Biochemist: The target is an anti-sigma regulatory factor from Actinomycetota: MVDTIDLAVPADPIYVGLIRSAAAHIAAHADLTLDAIDDLRLAVDEAFAVLIAHNPESGTVSVRFHIHADHLAVEMTGPSGGPEPDRSSFAWTVLTALVHEVTTEVLPGKLVKLTLTAKAVASA

The starting nanobody, numbered sequentially, is: QLQLVESGGGLVQAGGSMRLSCAASGSVITYVMGWHRQAPGKQRELVAAILGSKTIYDDSVKGRFTISRDNTKNTVYLQMNSLKVEDTAVYYCARRQMGGKGFAYWGQGTQVTVSS

Predicted complex (target, then binder):
Amino acid sequence: MVDTIDLAVPADPIYVGLIRSAAAHIAAHADLTLDAIDDLRLAVDEAFAVLIAHNPESGTVSVRFHIHADHLAVEMTGPSGGPEPDRSSFAWTVLTALVHEVTTEVLPGKLVKLTLTAKAVASA
Amino acid sequence: QLQLVESGGGLVQAGGSMRLSCAASGSVITYVMGWHRQAPGKQRELVAAILGSKTIYDDSVKGRFTISRDNTKNTVYLQMNSLKVEDTAVYYCARRQMGGKGFAYWGQGTQVTVSS
């Protein structure tokens, strides 16, 4: 079974704390380890910055959490206003180091979606 | 206000080892912390970063340098082994800005000189 939780905030850095707090709370209920929760919080922060890098004034960052039995998927969509994130950037390096998988998709209207996959407690 | 103070630099022969320390006036545990270096006439470059439970290294130092932190002392370390002349640089400790782009808080740097 997959539970989903949706959250949206203005595309403004002052609101990233809400997304970060929600991610930490949801990750704890999805049985991620303390280290994985801390890593996900940093990844959400970095992903937010990537999604608003080229659009300083308006838009929405939409977040959808997909809670699976063995992982948490976090979809973040924002008004990037530009091309797909640079995979050679330090931001990309941070994201891929912090979570199991990072994917990107360019959507209509110059929106970018980042999907972060964090694994729950590994098998014993 | 966060202050970062590097120490431990100096002169060392190629092949030697050295440990740099970065003492912080505030917490480093929940932040991305990094060591950067700047050689004469070159741009500052990231050497290593510690982020959450993970570490990242520039390819030129992998296997030779280790970044770590001691949360009880609010200190970040860079252990440098098998030093090469090209590792000669001023080394800077930095903290990445939350919700922003890049490293925003910098120490004054410590000189590392590797002689052949």

Structural biologist: All structures and binding effects here are computed, not measured.

Biochemist: In the nanobody's CDR1, V32 rests against target L42. Is the V32I mutant predicted to bind more tightly than the start?

Structural biologist: Yes, more tightly, and it becomes the incumbent, the design we build on. Isoleucine keeps L42 and also reaches target V94, so its extra carbon probably fills hydrophobic space.

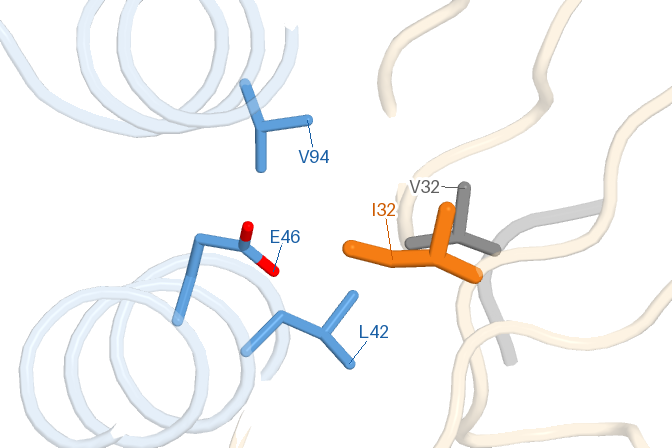
V32I is shown with the old side chain gray, the new one orange, and target L42, E46 and V94 blue. Throughout, dashed lines are the polar contacts of just the one model drawn; the text counts only contacts that most of the models share.

Biochemist: L51 in CDR2 contacts target V94 and L98. Is L51V a gain-of-affinity mutation?

Structural biologist: No, predicted affinity is about unchanged, so leucine stays. Valine retains both partners, which may suffice here, although binder I32 loses target L42.

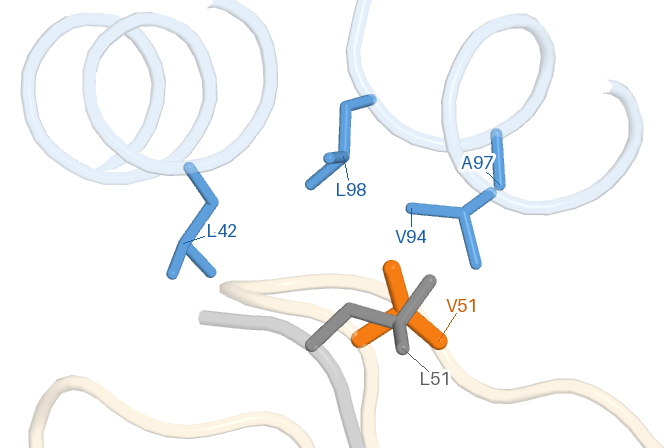
L51V is shown with target L42, V94, A97 and L98.

Biochemist: Take Y31R in CDR1 with G99A and F103T in CDR3. Y31 has no stable partner, G99's backbone hydrogen-bonds to target D45, and F103 lies against target F90. Upgrade or downgrade?

Structural biologist: A large predicted downgrade. The nanobody shifts, and although R31 meets target L42, A99 only grazes target P13 and V16, and T103 holds nothing steadily. Losing the hydrogen bond and aromatic packing could both hurt, but no mutation can be singled out.

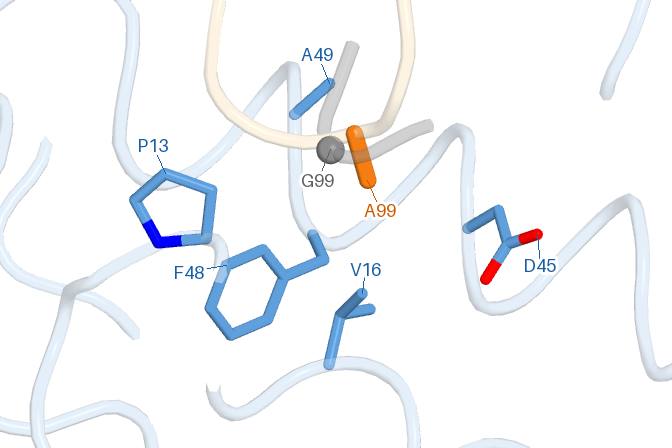
G99A is shown with target P13, V16 and D45.

Biochemist: T30 in CDR1 just brushes target R41 and L42. Does the T30D mutant bind more tightly than the incumbent?

Structural biologist: Yes, by prediction, and it is kept. Aspartate forms a salt bridge with R41 and a backbone hydrogen bond to target R20, plausibly securing the loop against this basic patch.

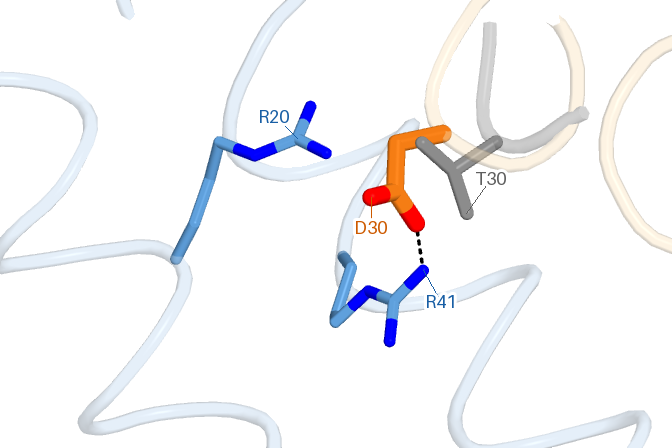
T30D is shown with target R20 and R41.

Biochemist: D30L replaces the side chain making that salt bridge. Does it gain affinity?

Structural biologist: No, computed affinity is much the same, and D30 stays. Leucine preserves the backbone bond and leans on target D38 and R41, so packing may substitute for charge pairing.

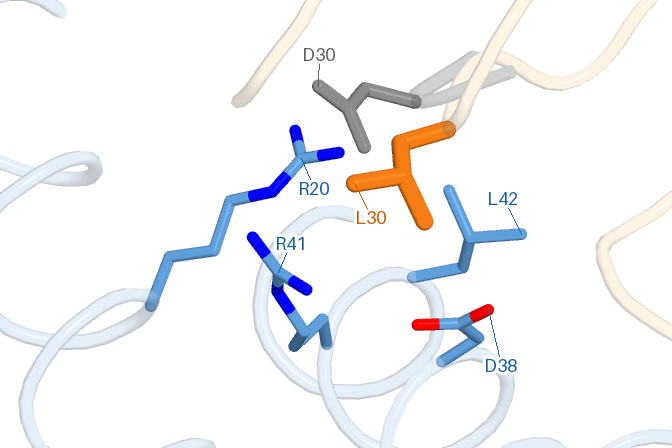
D30L is shown with target R20, D38, R41 and L42.

Biochemist: G100 in CDR3 hardly reaches target A49. Is G100I an upgrade or a downgrade?

Structural biologist: Neither; the model gives a sideways move, so glycine remains. Isoleucine meets target P13 while binder R96 leaves target F90, perhaps an even trade.

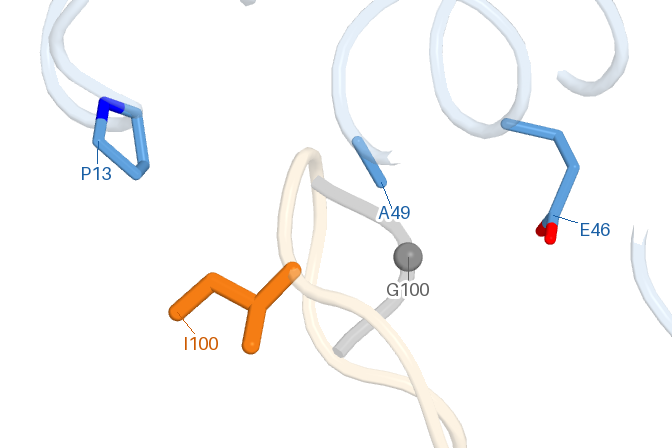
G100I is shown with target P13, E46 and A49.

Biochemist: Its neighbor K101 has no consistent target contact. Does K101G tighten binding?

Structural biologist: Yes, predicted binding is tighter, making this the incumbent. Glycine only skims target A49, so contacts offer little explanation; the loop may simply settle more easily.

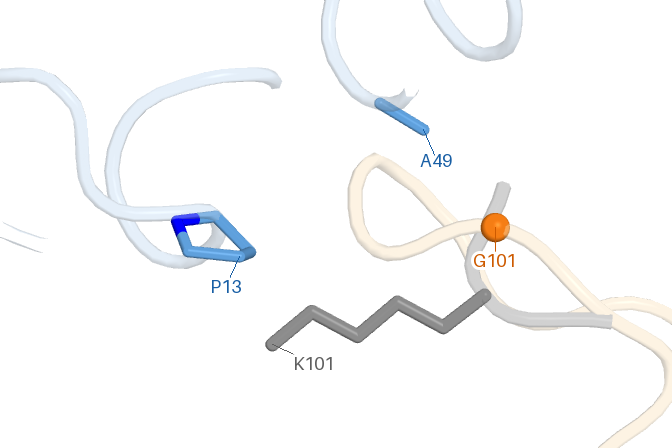
K101G is shown with target P13 and A49.

Biochemist: Binder L51 still touches target V94 and L98. Is L51V a gain in this background?

Structural biologist: No, it reduces predicted affinity and is dropped. Valine has the same partners, so the contacts don't explain the loss. Its effect seems to depend on the surrounding sequence.

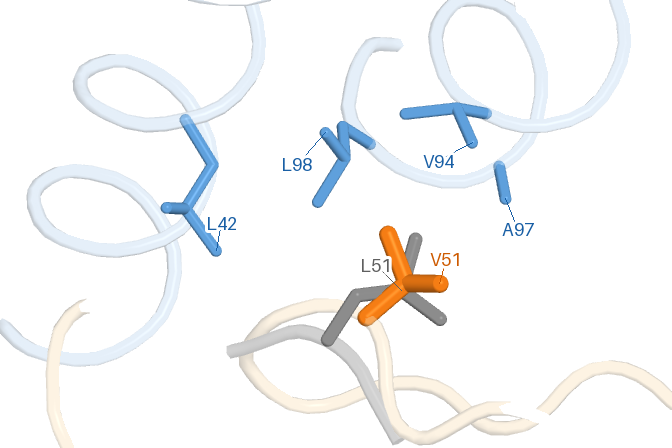
L51V is shown with target L42, V94, A97 and L98.

Biochemist: Now combine I32V, L51V and G101K. On the target, I32 touches L42 and V94, L51 touches V94 and L98, and G101 skims A49. Upgrade or downgrade?

Structural biologist: A large downgrade in the model. V32 switches to target F90, V51 keeps its partners, and K101 hydrogen-bonds to target A53's backbone. Binder R96 loses its packing against target E46, binder G99 loses a backbone bond to target A49, and binder D30 nears the like-charged target D38. Together, the mutations may unseat the loops.

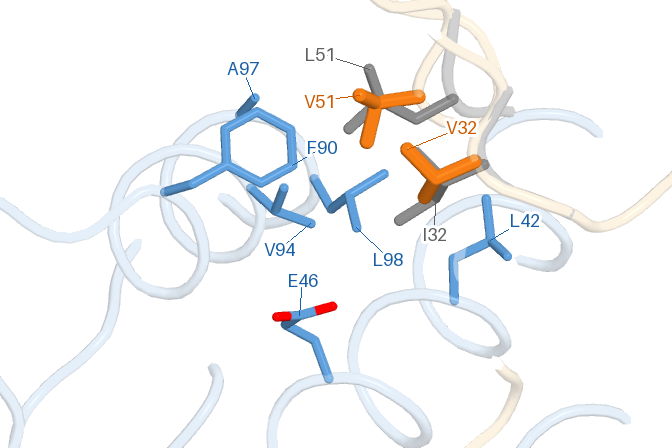
L51V and I32V are shown with target L42, F90, V94 and L98.

Biochemist: The incumbent's G99 bonds backbone to backbone with target A49. Does the G99Y mutant bind more tightly?

Structural biologist: No, it is predicted to bind less tightly. Tyrosine reaches target P13, but that bond disappears, as does binder R96's packing against target E46. A side chain here probably obstructs the backbone's close approach.

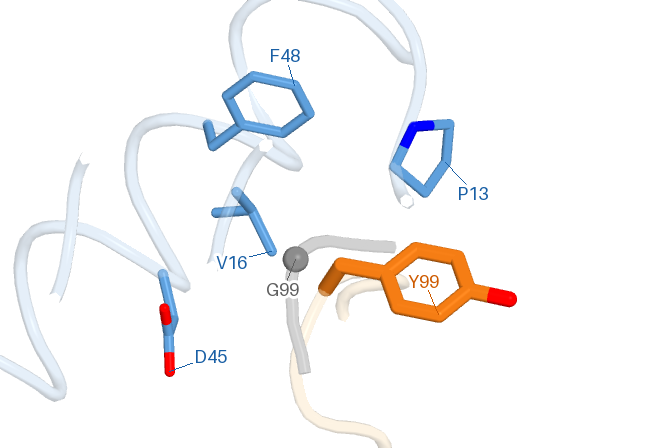
G99Y is shown with target P13, V16, D45 and F48.

Biochemist: Consider D30E, L51W and I56L together. D30 bonds to target R20 and R41, L51 contacts target V94 and L98, and I56 in CDR2 covers target F90, T93 and V94. Does affinity improve?

Structural biologist: No, computed affinity falls. E30 makes only glancing contacts, W51 trades V94 for target L42, and L56 loses V94. Binder S53 also loses target D35 and D39. Tryptophan's bulk might displace CDR2, but its effect isn't isolated.

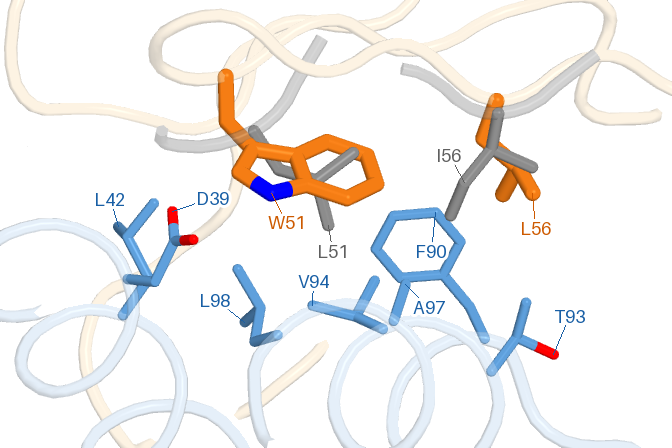
L51W and I56L are shown with target D39, L42, F90, T93, V94 and L98.

Biochemist: D30N removes the binder charge that pairs with target R41. Upgrade or downgrade?

Structural biologist: Neither, by prediction, so D30 stays. Asparagine hydrogen-bonds to R41, without the backbone bond to target R20. Taken with leucine's result, this suggests that engaging R41 matters more than carrying a negative charge.

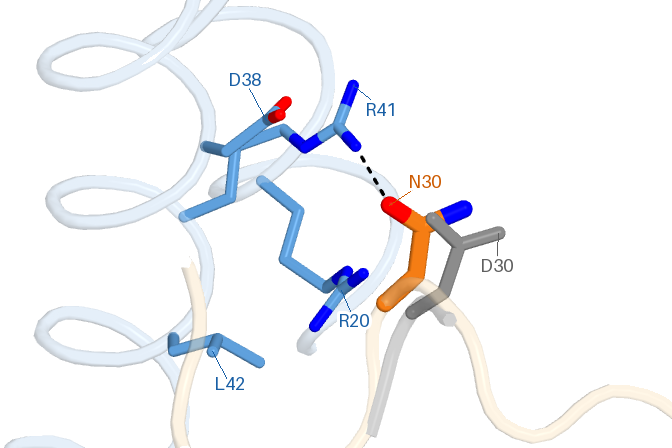
D30N is shown with target R20, D38, R41 and L42.

Biochemist: L51Y puts a ring where leucine meets target V94 and L98. Is binding tighter?

Structural biologist: No, modelled binding is weaker. Tyrosine keeps both partners and adds target A97, but binder I56 loses V94. The ring may crowd its neighbor off that hydrophobic surface.

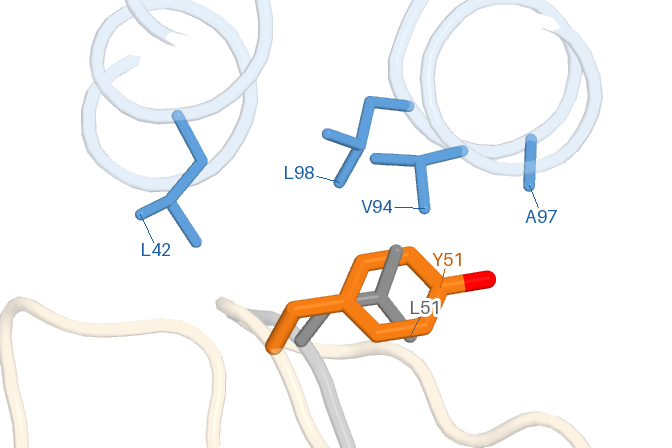
L51Y is shown with target L42, V94, A97 and L98.

Biochemist: S53 in CDR2 sits against target D35 and hydrogen-bonds to target D39 through both backbone and side chain. Is S53T a gain-of-affinity mutation?

Structural biologist: No, expected affinity is about level, and serine stays. Threonine retains D35 but loses both bonds. New packing between binder A49 and target F90 may compensate.

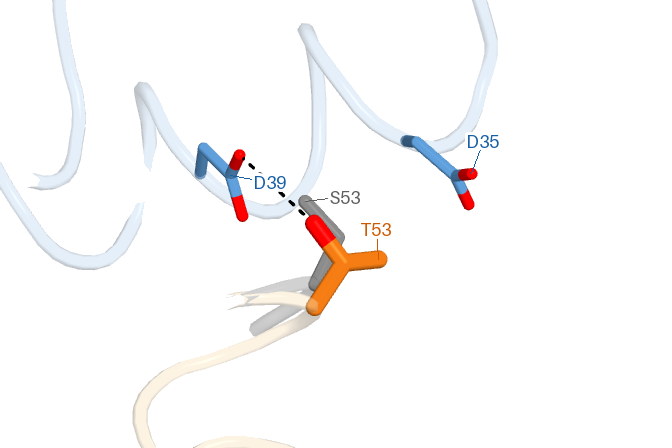
S53T is shown with target D35 and D39.

Biochemist: What about L51V, Q97E and G101K? L51 contacts target V94 and L98, Q97 in CDR3 has no stable partner, and G101 grazes target A49. Upgrade or downgrade?

Structural biologist: A predicted upgrade, and all three are kept. V51 retains only L98, while E97 and K101 make no lasting contact. Binder I32 gains target F90 and binder K54 gains target A97 and L98, though CDR3 gives up some contacts. Repacking or the altered charge distribution may help, but no single mutation earns the credit.

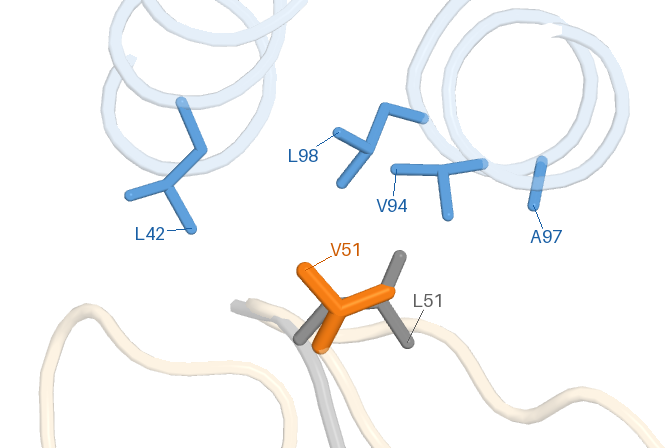
L51V is shown with target L42, V94, A97 and L98.

Biochemist: Binder G99's backbone now hydrogen-bonds to target E46. Does the G99K mutant bind more tightly than the incumbent?

Structural biologist: No, far less tightly in the prediction. Lysine lies against target P13 instead of pairing with a nearby acid, the backbone bond is lost, and binder I56 loses target F90 and V94. Again, close approach seems to need glycine.

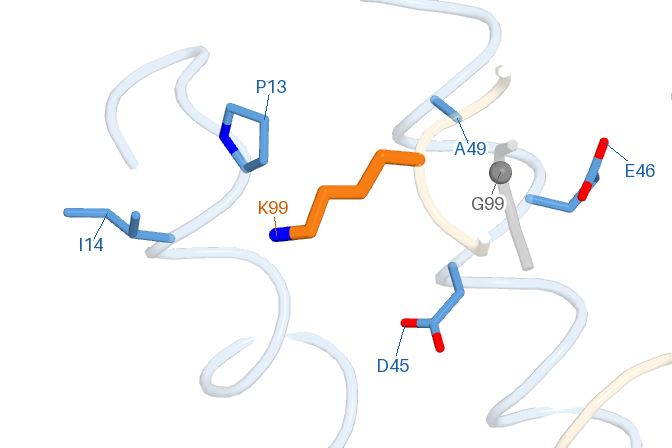
G99K is shown with target P13, D45, E46 and A49.

Biochemist: Which design ranks highest overall?

Structural biologist: The one carrying T30D, V32I, L51V and Q97E, with lysine back at 101. It is predicted to bind far better than the start, with a confidently modelled interface: QLQLVESGGGLVQAGGSMRLSCAASGSVIDYIMGWHRQAPGKQRELVAAIVGSKTIYDDSVKGRFTISRDNTKNTVYLQMNSLKVEDTAVYYCARREMGGKGFAYWGQGTQVTVSS

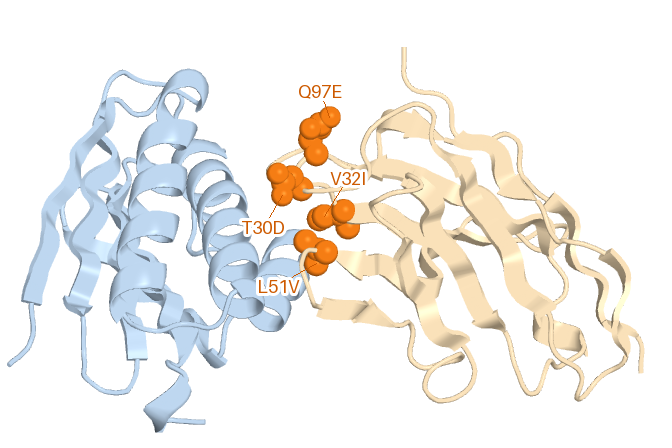
The final complex is shown with the target pale blue, the binder pale orange, and side chains that differ from the start as orange spheres.

Biochemist: So what does this target want from a binder?

Structural biologist: The predictions favor hydrophobic coverage of the target helix bearing F90, T93, V94, A97 and L98. Binder I32, V51 and I56 supply aliphatic side chains, while framework L46 and aromatic F103 meet F90. At binder position 51, leucine or valine suits depending on context; tyrosine fares worse, as does a combination containing tryptophan.

On the target's charged helix, the favored design pairs binder D30, K54 and R96 with target R41, D39 and E46, respectively, although leucine or asparagine does about as well at 30. Binder S53 hydrogen-bonds to target D39, with threonine tolerated, and binder M98 rests against target L42 and D45.

Finally, the predictions favor glycine at binder position 99. Avoid side chains there that gain target P13 at the cost of the backbone hydrogen bond.